Biochemist: How does a small helical protein grip a surface where charged and polar side chains, content in water, lie beside only modest nonpolar patches? The target is an archaeal ribonuclease P protein component 1, and the minibinder has 94 residues.

Target: MGLQKHELIGLEVAIIRSTDPSLVGVRGKVIDETRNTLVVESSGREKRVPKRGTRFRFEVEGGVELDGRDIQYRPEDRIKKAR

Starting binder: SKVDELYNELYKEVYKALVKYLDMDKEEKELALSHLKNISTYSREHGIPPEIVKSYFIDFLNSLAEDYPKEDFEKAYKEAMKIVEKYLKEIENQ

Structure prediction before any mutation:
Amino acid sequence: MGLQKHELIGLEVAIIRSTDPSLVGVRGKVIDETRNTLVVESSGREKRVPKRGTRFRFEVEGGVELDGRDIQYRPEDRIKKAR
Amino acid sequence: SKVDELYNELYKEVYKALVKYLDMDKEEKELALSHLKNISTYSREHGIPPEIVKSYFIDFLNSLAEDYPKEDFEKAYKEAMKIVEKYLKEIENQ
Repeated sequence: MGLQKHELIGLEVAIIRSTDPSLVGVRGKVIDETRNTLVVESSGREKRVPKRGTRFRFEVEGGVELDGRDIQYRPEDRIKKAR
Repeated sequence: SKVDELYNELYKEVYKALVKYLDMDKEEKELALSHLKNISTYSREHGIPPEIVKSYFIDFLNSLAEDYPKEDFEKAYKEAMKIVEKYLKEIENQ
């Protein structure tokens, strides 16, 4: 079962690649998710990280990398848009 | 400084080009503006060479390609890159 079918809030995440150079290497906990973003709490600050153009590493099952386009919608919407 | 001024204008002008051609909703506009500003701020603060700054803009713009009609994206891309090249050339001349 792929991580993209689960809620991501509460997971630890790292930004391993981004079209925004200021986001590369940001790490923290996912505290919210919108259609287009993950909100990551990093060093006491909230960062809105766009899903598009970003590759994430989630700290589950030994680390799972996902391209932001594979989680572009919230879980409840992803089944309808996953095609 | 003049360089600071040019970077501050650069991202705003690229944003205007995107809004001109792309039908972005409120969240998409906010994210695009924030992203473009971050590229300019990061590039200025770290003294990033112009060719690498150009690649940051290219990579960001291409990340939008699949989300808008091809004709609209191509117009936005063409105008945005003319702006990027103009400003980076002026920054180099400082």

Structural biologist: It has to replace that water with suitable partners. All structures and binding effects here are predictions, not measurements. Each mutant is built on the reference, the best design so far, and compared with it.

Biochemist: What does L31K+Y42W do?

Structural biologist: It ranks far worse, with no reliable pose. In the binder's second helix, L31 rests on target T37, and Y42 on target P21 and S22. Added charge or extra bulk could spoil that packing.

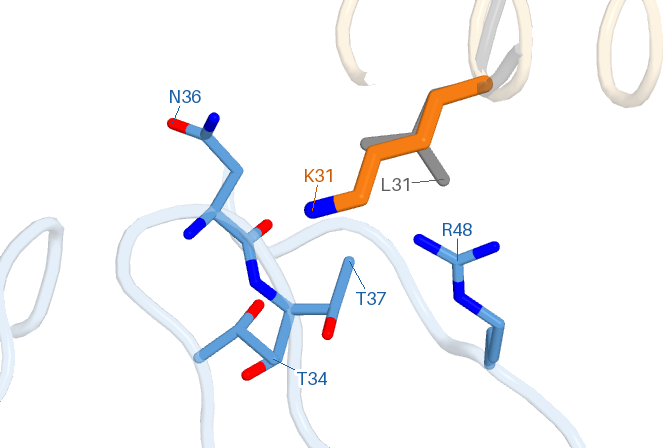
L31K overlaid on the earlier pose near target T37 and R48, with the old side chain gray, the new one orange and target residues blue. Only one of the repeated predictions is pictured each time, with dashes for its possible hydrogen bonds; a bond that most other predictions lack is treated as absent in the text.

Biochemist: And E27Y+E28D?

Structural biologist: This mutant ranks worse. E27, also in the second helix, hydrogen-bonds to target T34 and N36 and forms a salt bridge with R48. Tyrosine keeps no lasting contact, and D28's new hydrogen bond to N36 apparently cannot compensate.

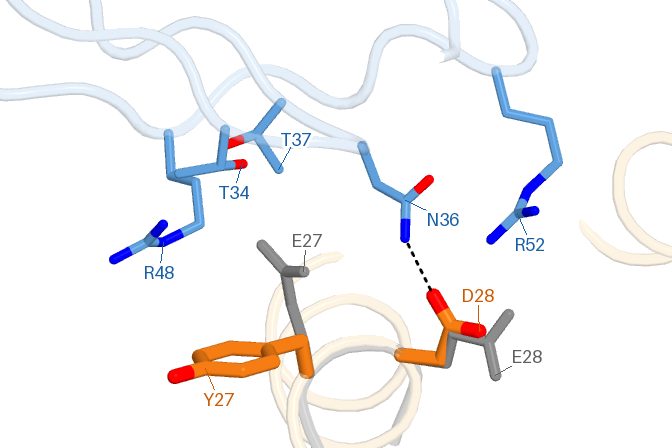
E27Y+E28D near target T34, N36 and R48.

Biochemist: What about E27R+E66A?

Structural biologist: Far worse, and its placement is uncertain. Arginine would face target R48 with like charge, while alanine removes a loop acid that brushes target R69.

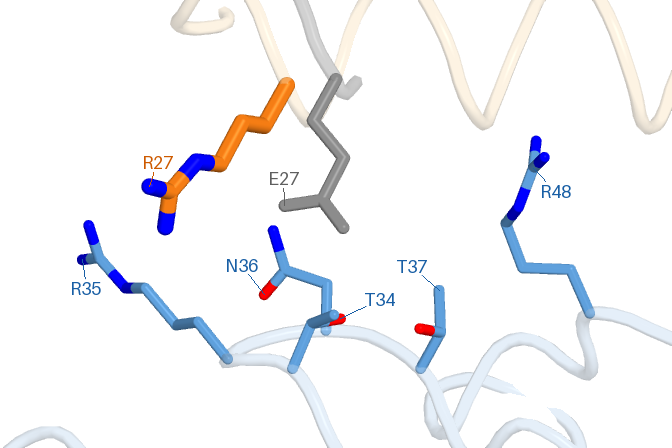
E27R near target T34, N36 and R48.

Biochemist: How does E27K+I39M fare?

Structural biologist: It ranks worse, without a dependable pose. Lysine also reverses the charge beside target R48. I39 only grazes target T19 and P21, and methionine's effect there is unclear.

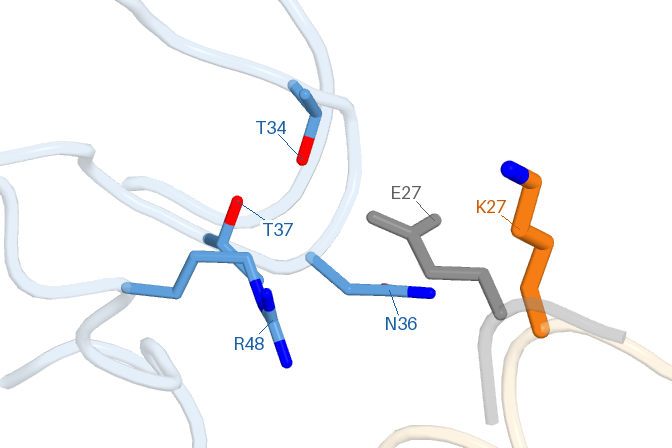
E27K beside target N36 and R48.

Biochemist: And E27K+L31I?

Structural biologist: Worse, with the pose again unresolved. Isoleucine changes the shape offered to target T37, but the recurring charge reversal is the likelier culprit.

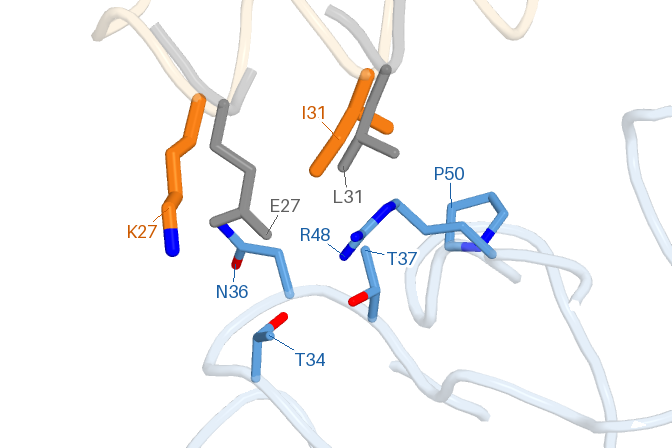
L31I+E27K near target T37, R48 and P50.

Biochemist: What happens with E27D+K29R?

Structural biologist: It ranks better and becomes the reference. Aspartate keeps the negative charge and the hydrogen bond to target N36, though it drops the T34 and R48 contacts here. Neither lysine nor arginine at 29 steadily touches the target, so contacts don't explain the gain.

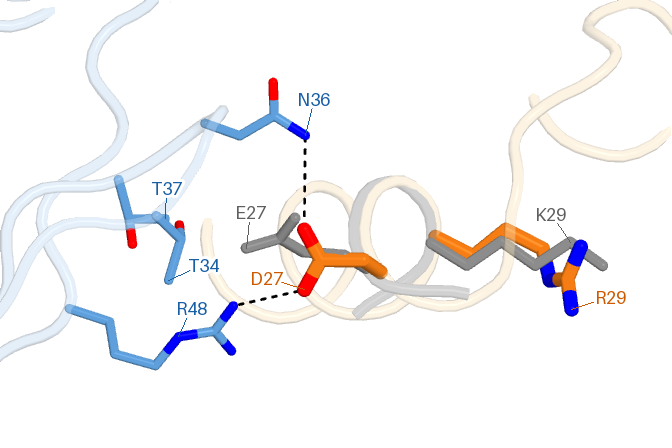
E27D+K29R with target T34, N36 and R48.

Biochemist: What of D27E+F60N?

Structural biologist: That ranks worse, although glutamate regains target T34 and R48 in exchange for N36. Position 60, in the third helix, only skims target T19 either way. Losing phenylalanine might disturb the binder's own packing.

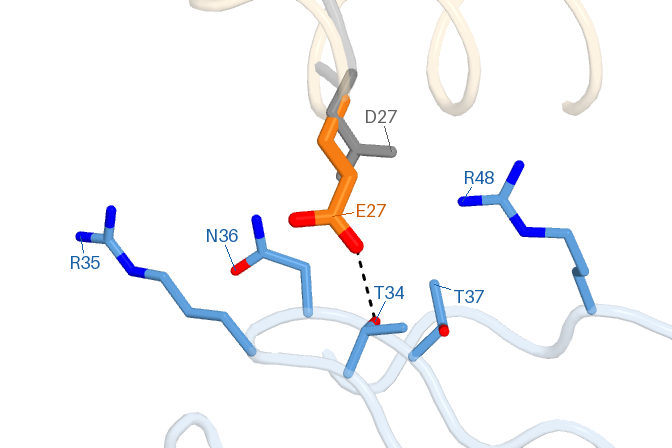
D27E near target T34, N36 and R48.

Biochemist: And F60E+E66D?

Structural biologist: It ranks far worse, and no clear pose emerges. A charge replaces the aromatic ring near target T19, and the acid near target R69 shortens. Either could contribute.

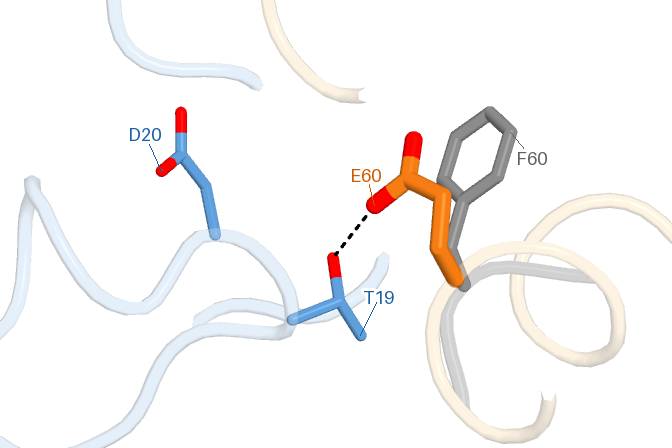
F60E near target T19 and D20.

Biochemist: Where does Y42M+Y56I land?

Structural biologist: Far worse, with no trustworthy pose. Both tyrosines lie against target P21, Y56 from the third helix. Aromatic faces suit proline rings, so removing both plausibly costs an anchor.

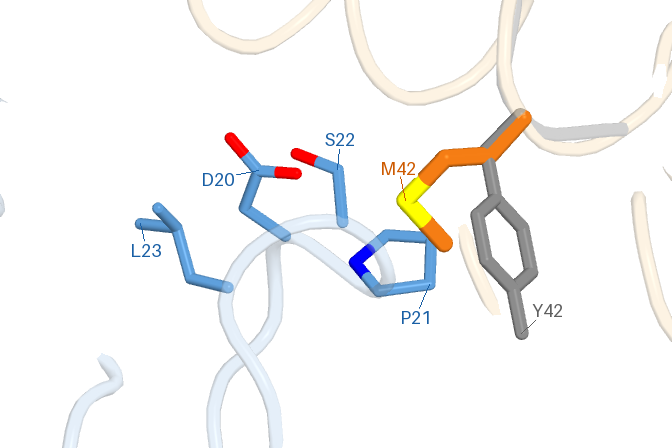
Y42M overlaid on the earlier pose near target P21 and S22.

Biochemist: How about L64R+D67K?

Structural biologist: The pair ranks worse. L64's packing and loop residue D67's salt bridge, both with target R52, disappear, as does D27's bond to target N36. R64 finds no stable partner and K67 merely brushes N36. R52 probably repels the added positive charges.

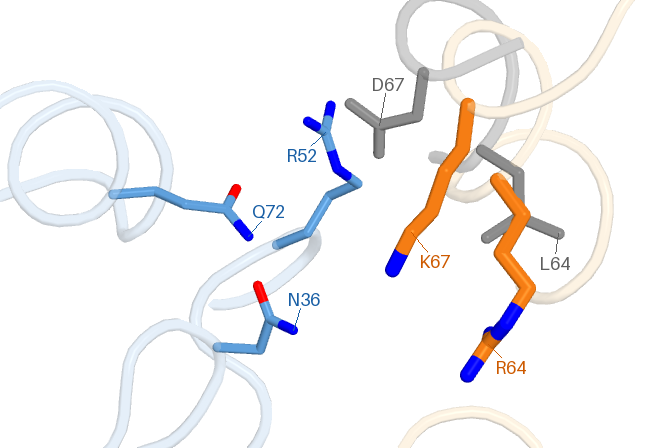
D67K+L64R near target N36 and R52.

Biochemist: And E66Q alone?

Structural biologist: It ranks about level, so the reference stays. Glutamine turns a glancing contact with target R69 into a hydrogen bond, suggesting that charge is dispensable here in this design.

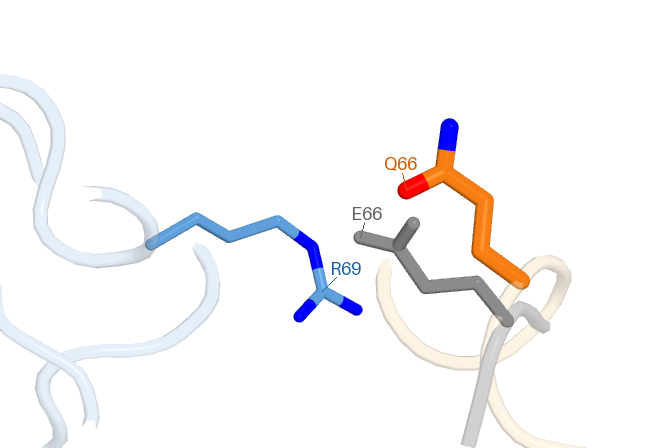
E66Q beside target R69.

Biochemist: What does S63E+D67L give?

Structural biologist: A better-ranking mutant, and the new reference. Serine at 63, in the third helix, lies against target R52; glutamate makes a backbone hydrogen bond to it and packs against G53. Leucine trades D67's salt bridge for packing on R52, while binder E66 takes up a bridge to that arginine and L64 loses touch. Arginine's hydrocarbon stem and charged tip can each use a partner.

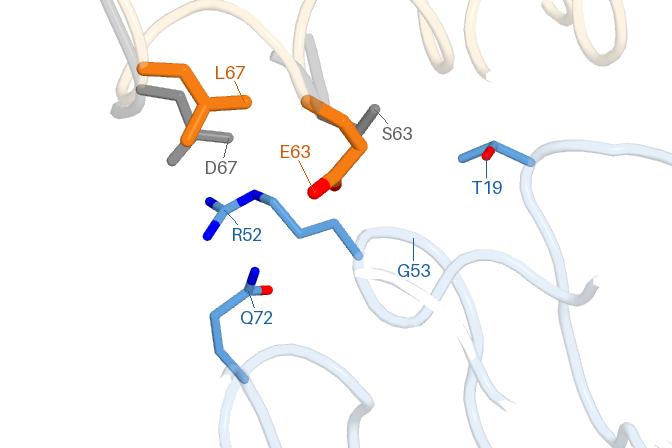
S63E+D67L near target R52 and G53.

Biochemist: And the reversal E63S?

Structural biologist: It ranks worse. Serine loses the backbone bond and G53 packing, only grazing target T19 and R52. This isolates a contribution from glutamate, at least alongside L67.

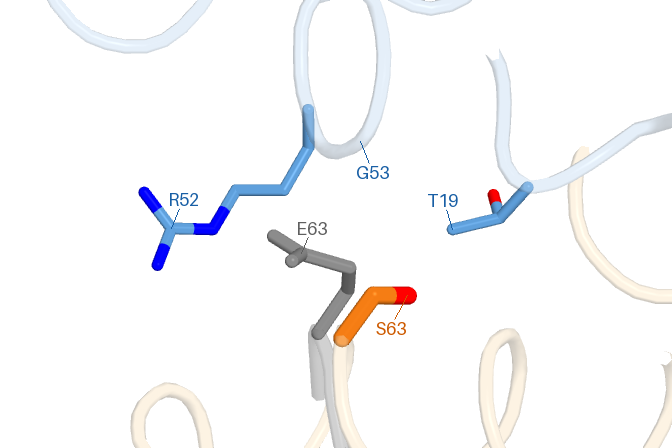
E63S near target T19, R52 and G53.

Biochemist: What about L31V+L67A?

Structural biologist: This one ranks far worse. Valine preserves the reference's packing against target T37 and P50, whereas alanine hardly reaches R52. That points to L67A without proving it.

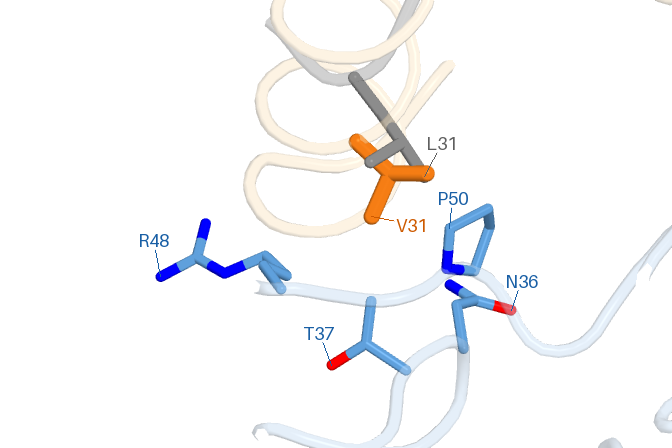
L31V near target T37 and P50.

Biochemist: How does L31G+D59E compare?

Structural biologist: Its rank is essentially unchanged, and it isn't kept. Glycine gives up most packing at 31, and either acid at 59 rests on target T19. Binder H35 loses a hydrogen bond to T19, but D27 gains bonds to target T34 and the N36 backbone, perhaps compensating.

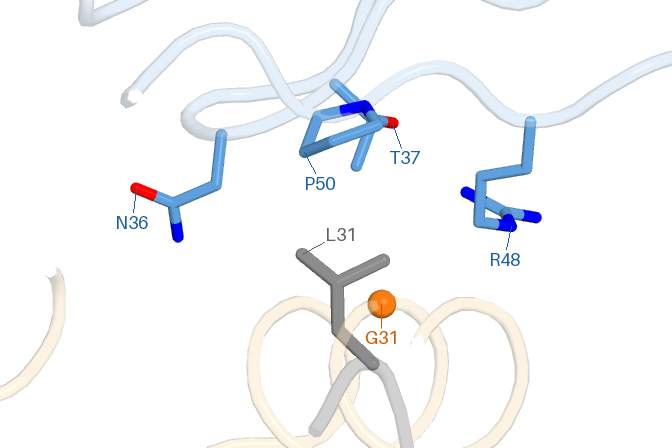
L31G near target T37, R48 and P50.

Biochemist: And N38L+Y56Q?

Structural biologist: It ranks far worse and has no well-defined pose. Leucine cannot reproduce N38's hydrogen bond from the second helix to target D20, and glutamine removes a ring from target P21. Their effects cannot be separated.

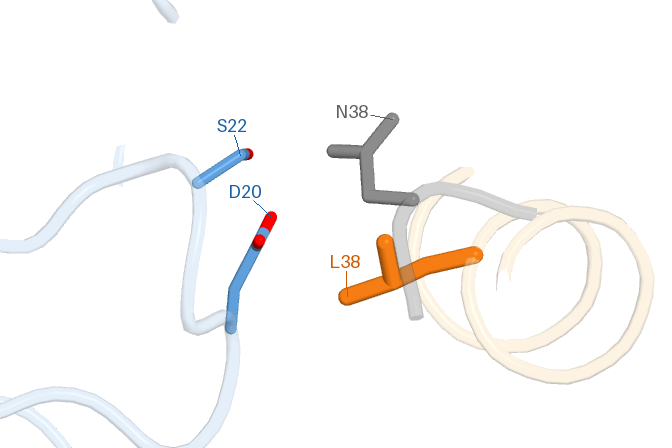
N38L near target D20 and S22.

Biochemist: What comes of Y42M+E66D?

Structural biologist: A far worse rank. Yet methionine still packs against target P21 and S22, and aspartate bridges to R69 as well as R52. The contacts leave the drop unexplained.

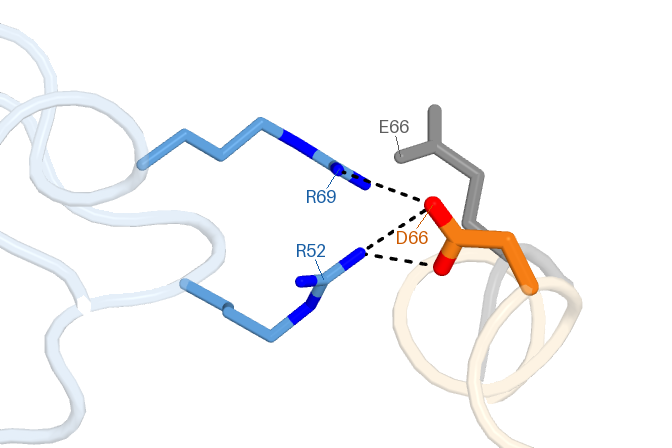
E66D near target R52 and R69.

Biochemist: And H35N?

Structural biologist: It ranks better and becomes the reference. In the second helix, asparagine retains histidine's hydrogen bonds to target T19 and packing against T19 and D20, losing the bond to D20's backbone. Binder I39 now packs against target P21, F60 against T19, and E63 against R52. The smaller side chain may let the helices settle closer.

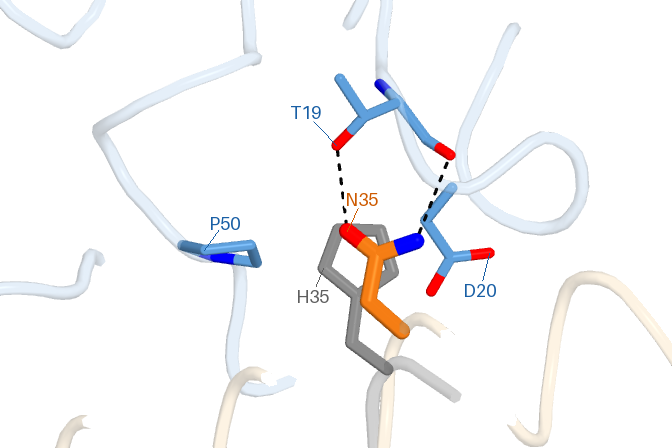
H35N near target T19 and D20.

Biochemist: Which design is best overall?

Structural biologist: That one, carrying E27D+K29R+H35N+S63E+D67L. It ranks far better than the start, with a confidently predicted interface.

Final binder: SKVDELYNELYKEVYKALVKYLDMDKDERELALSNLKNISTYSREHGIPPEIVKSYFIDFLNELAELYPKEDFEKAYKEAMKIVEKYLKEIENQ

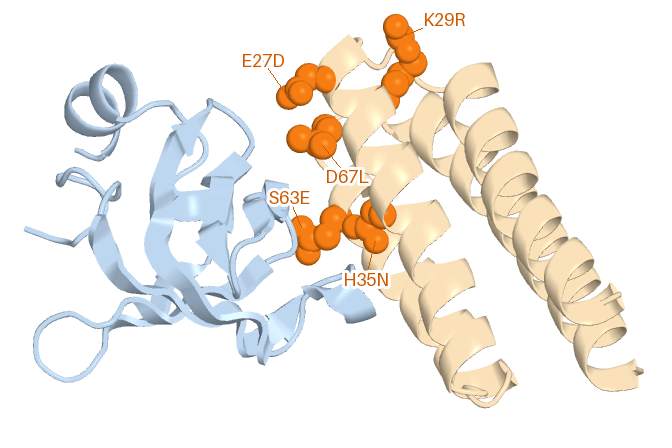
The final complex, with the target pale blue, the binder pale orange and side chains differing from the start as orange spheres.

Biochemist: So what does this target want?

Structural biologist: At the target's T19 to S22 loop, the predictions favor compact hydrogen-bonding residues, binder N35 and N38, surrounded by packing from I39, Y42, Y56 and F60. Target R52 suits an acid at 63 and a substantial nonpolar side chain at 67; in the final model, E63 forms the salt bridge with R52 and E66 pairs with R69. Binder 27 favors an acid, with aspartate finally engaging both N36 and R48 on the target. L31 covers target T37 but appears more negotiable.

The predictions argue against positive charges facing those arginines, shrinking 63 or 67, and replacing the aromatics at 42, 56 and 60. Most of these warnings come from paired edits, so the single edits at 35 and 63 offer the firmest evidence on what this surface prefers.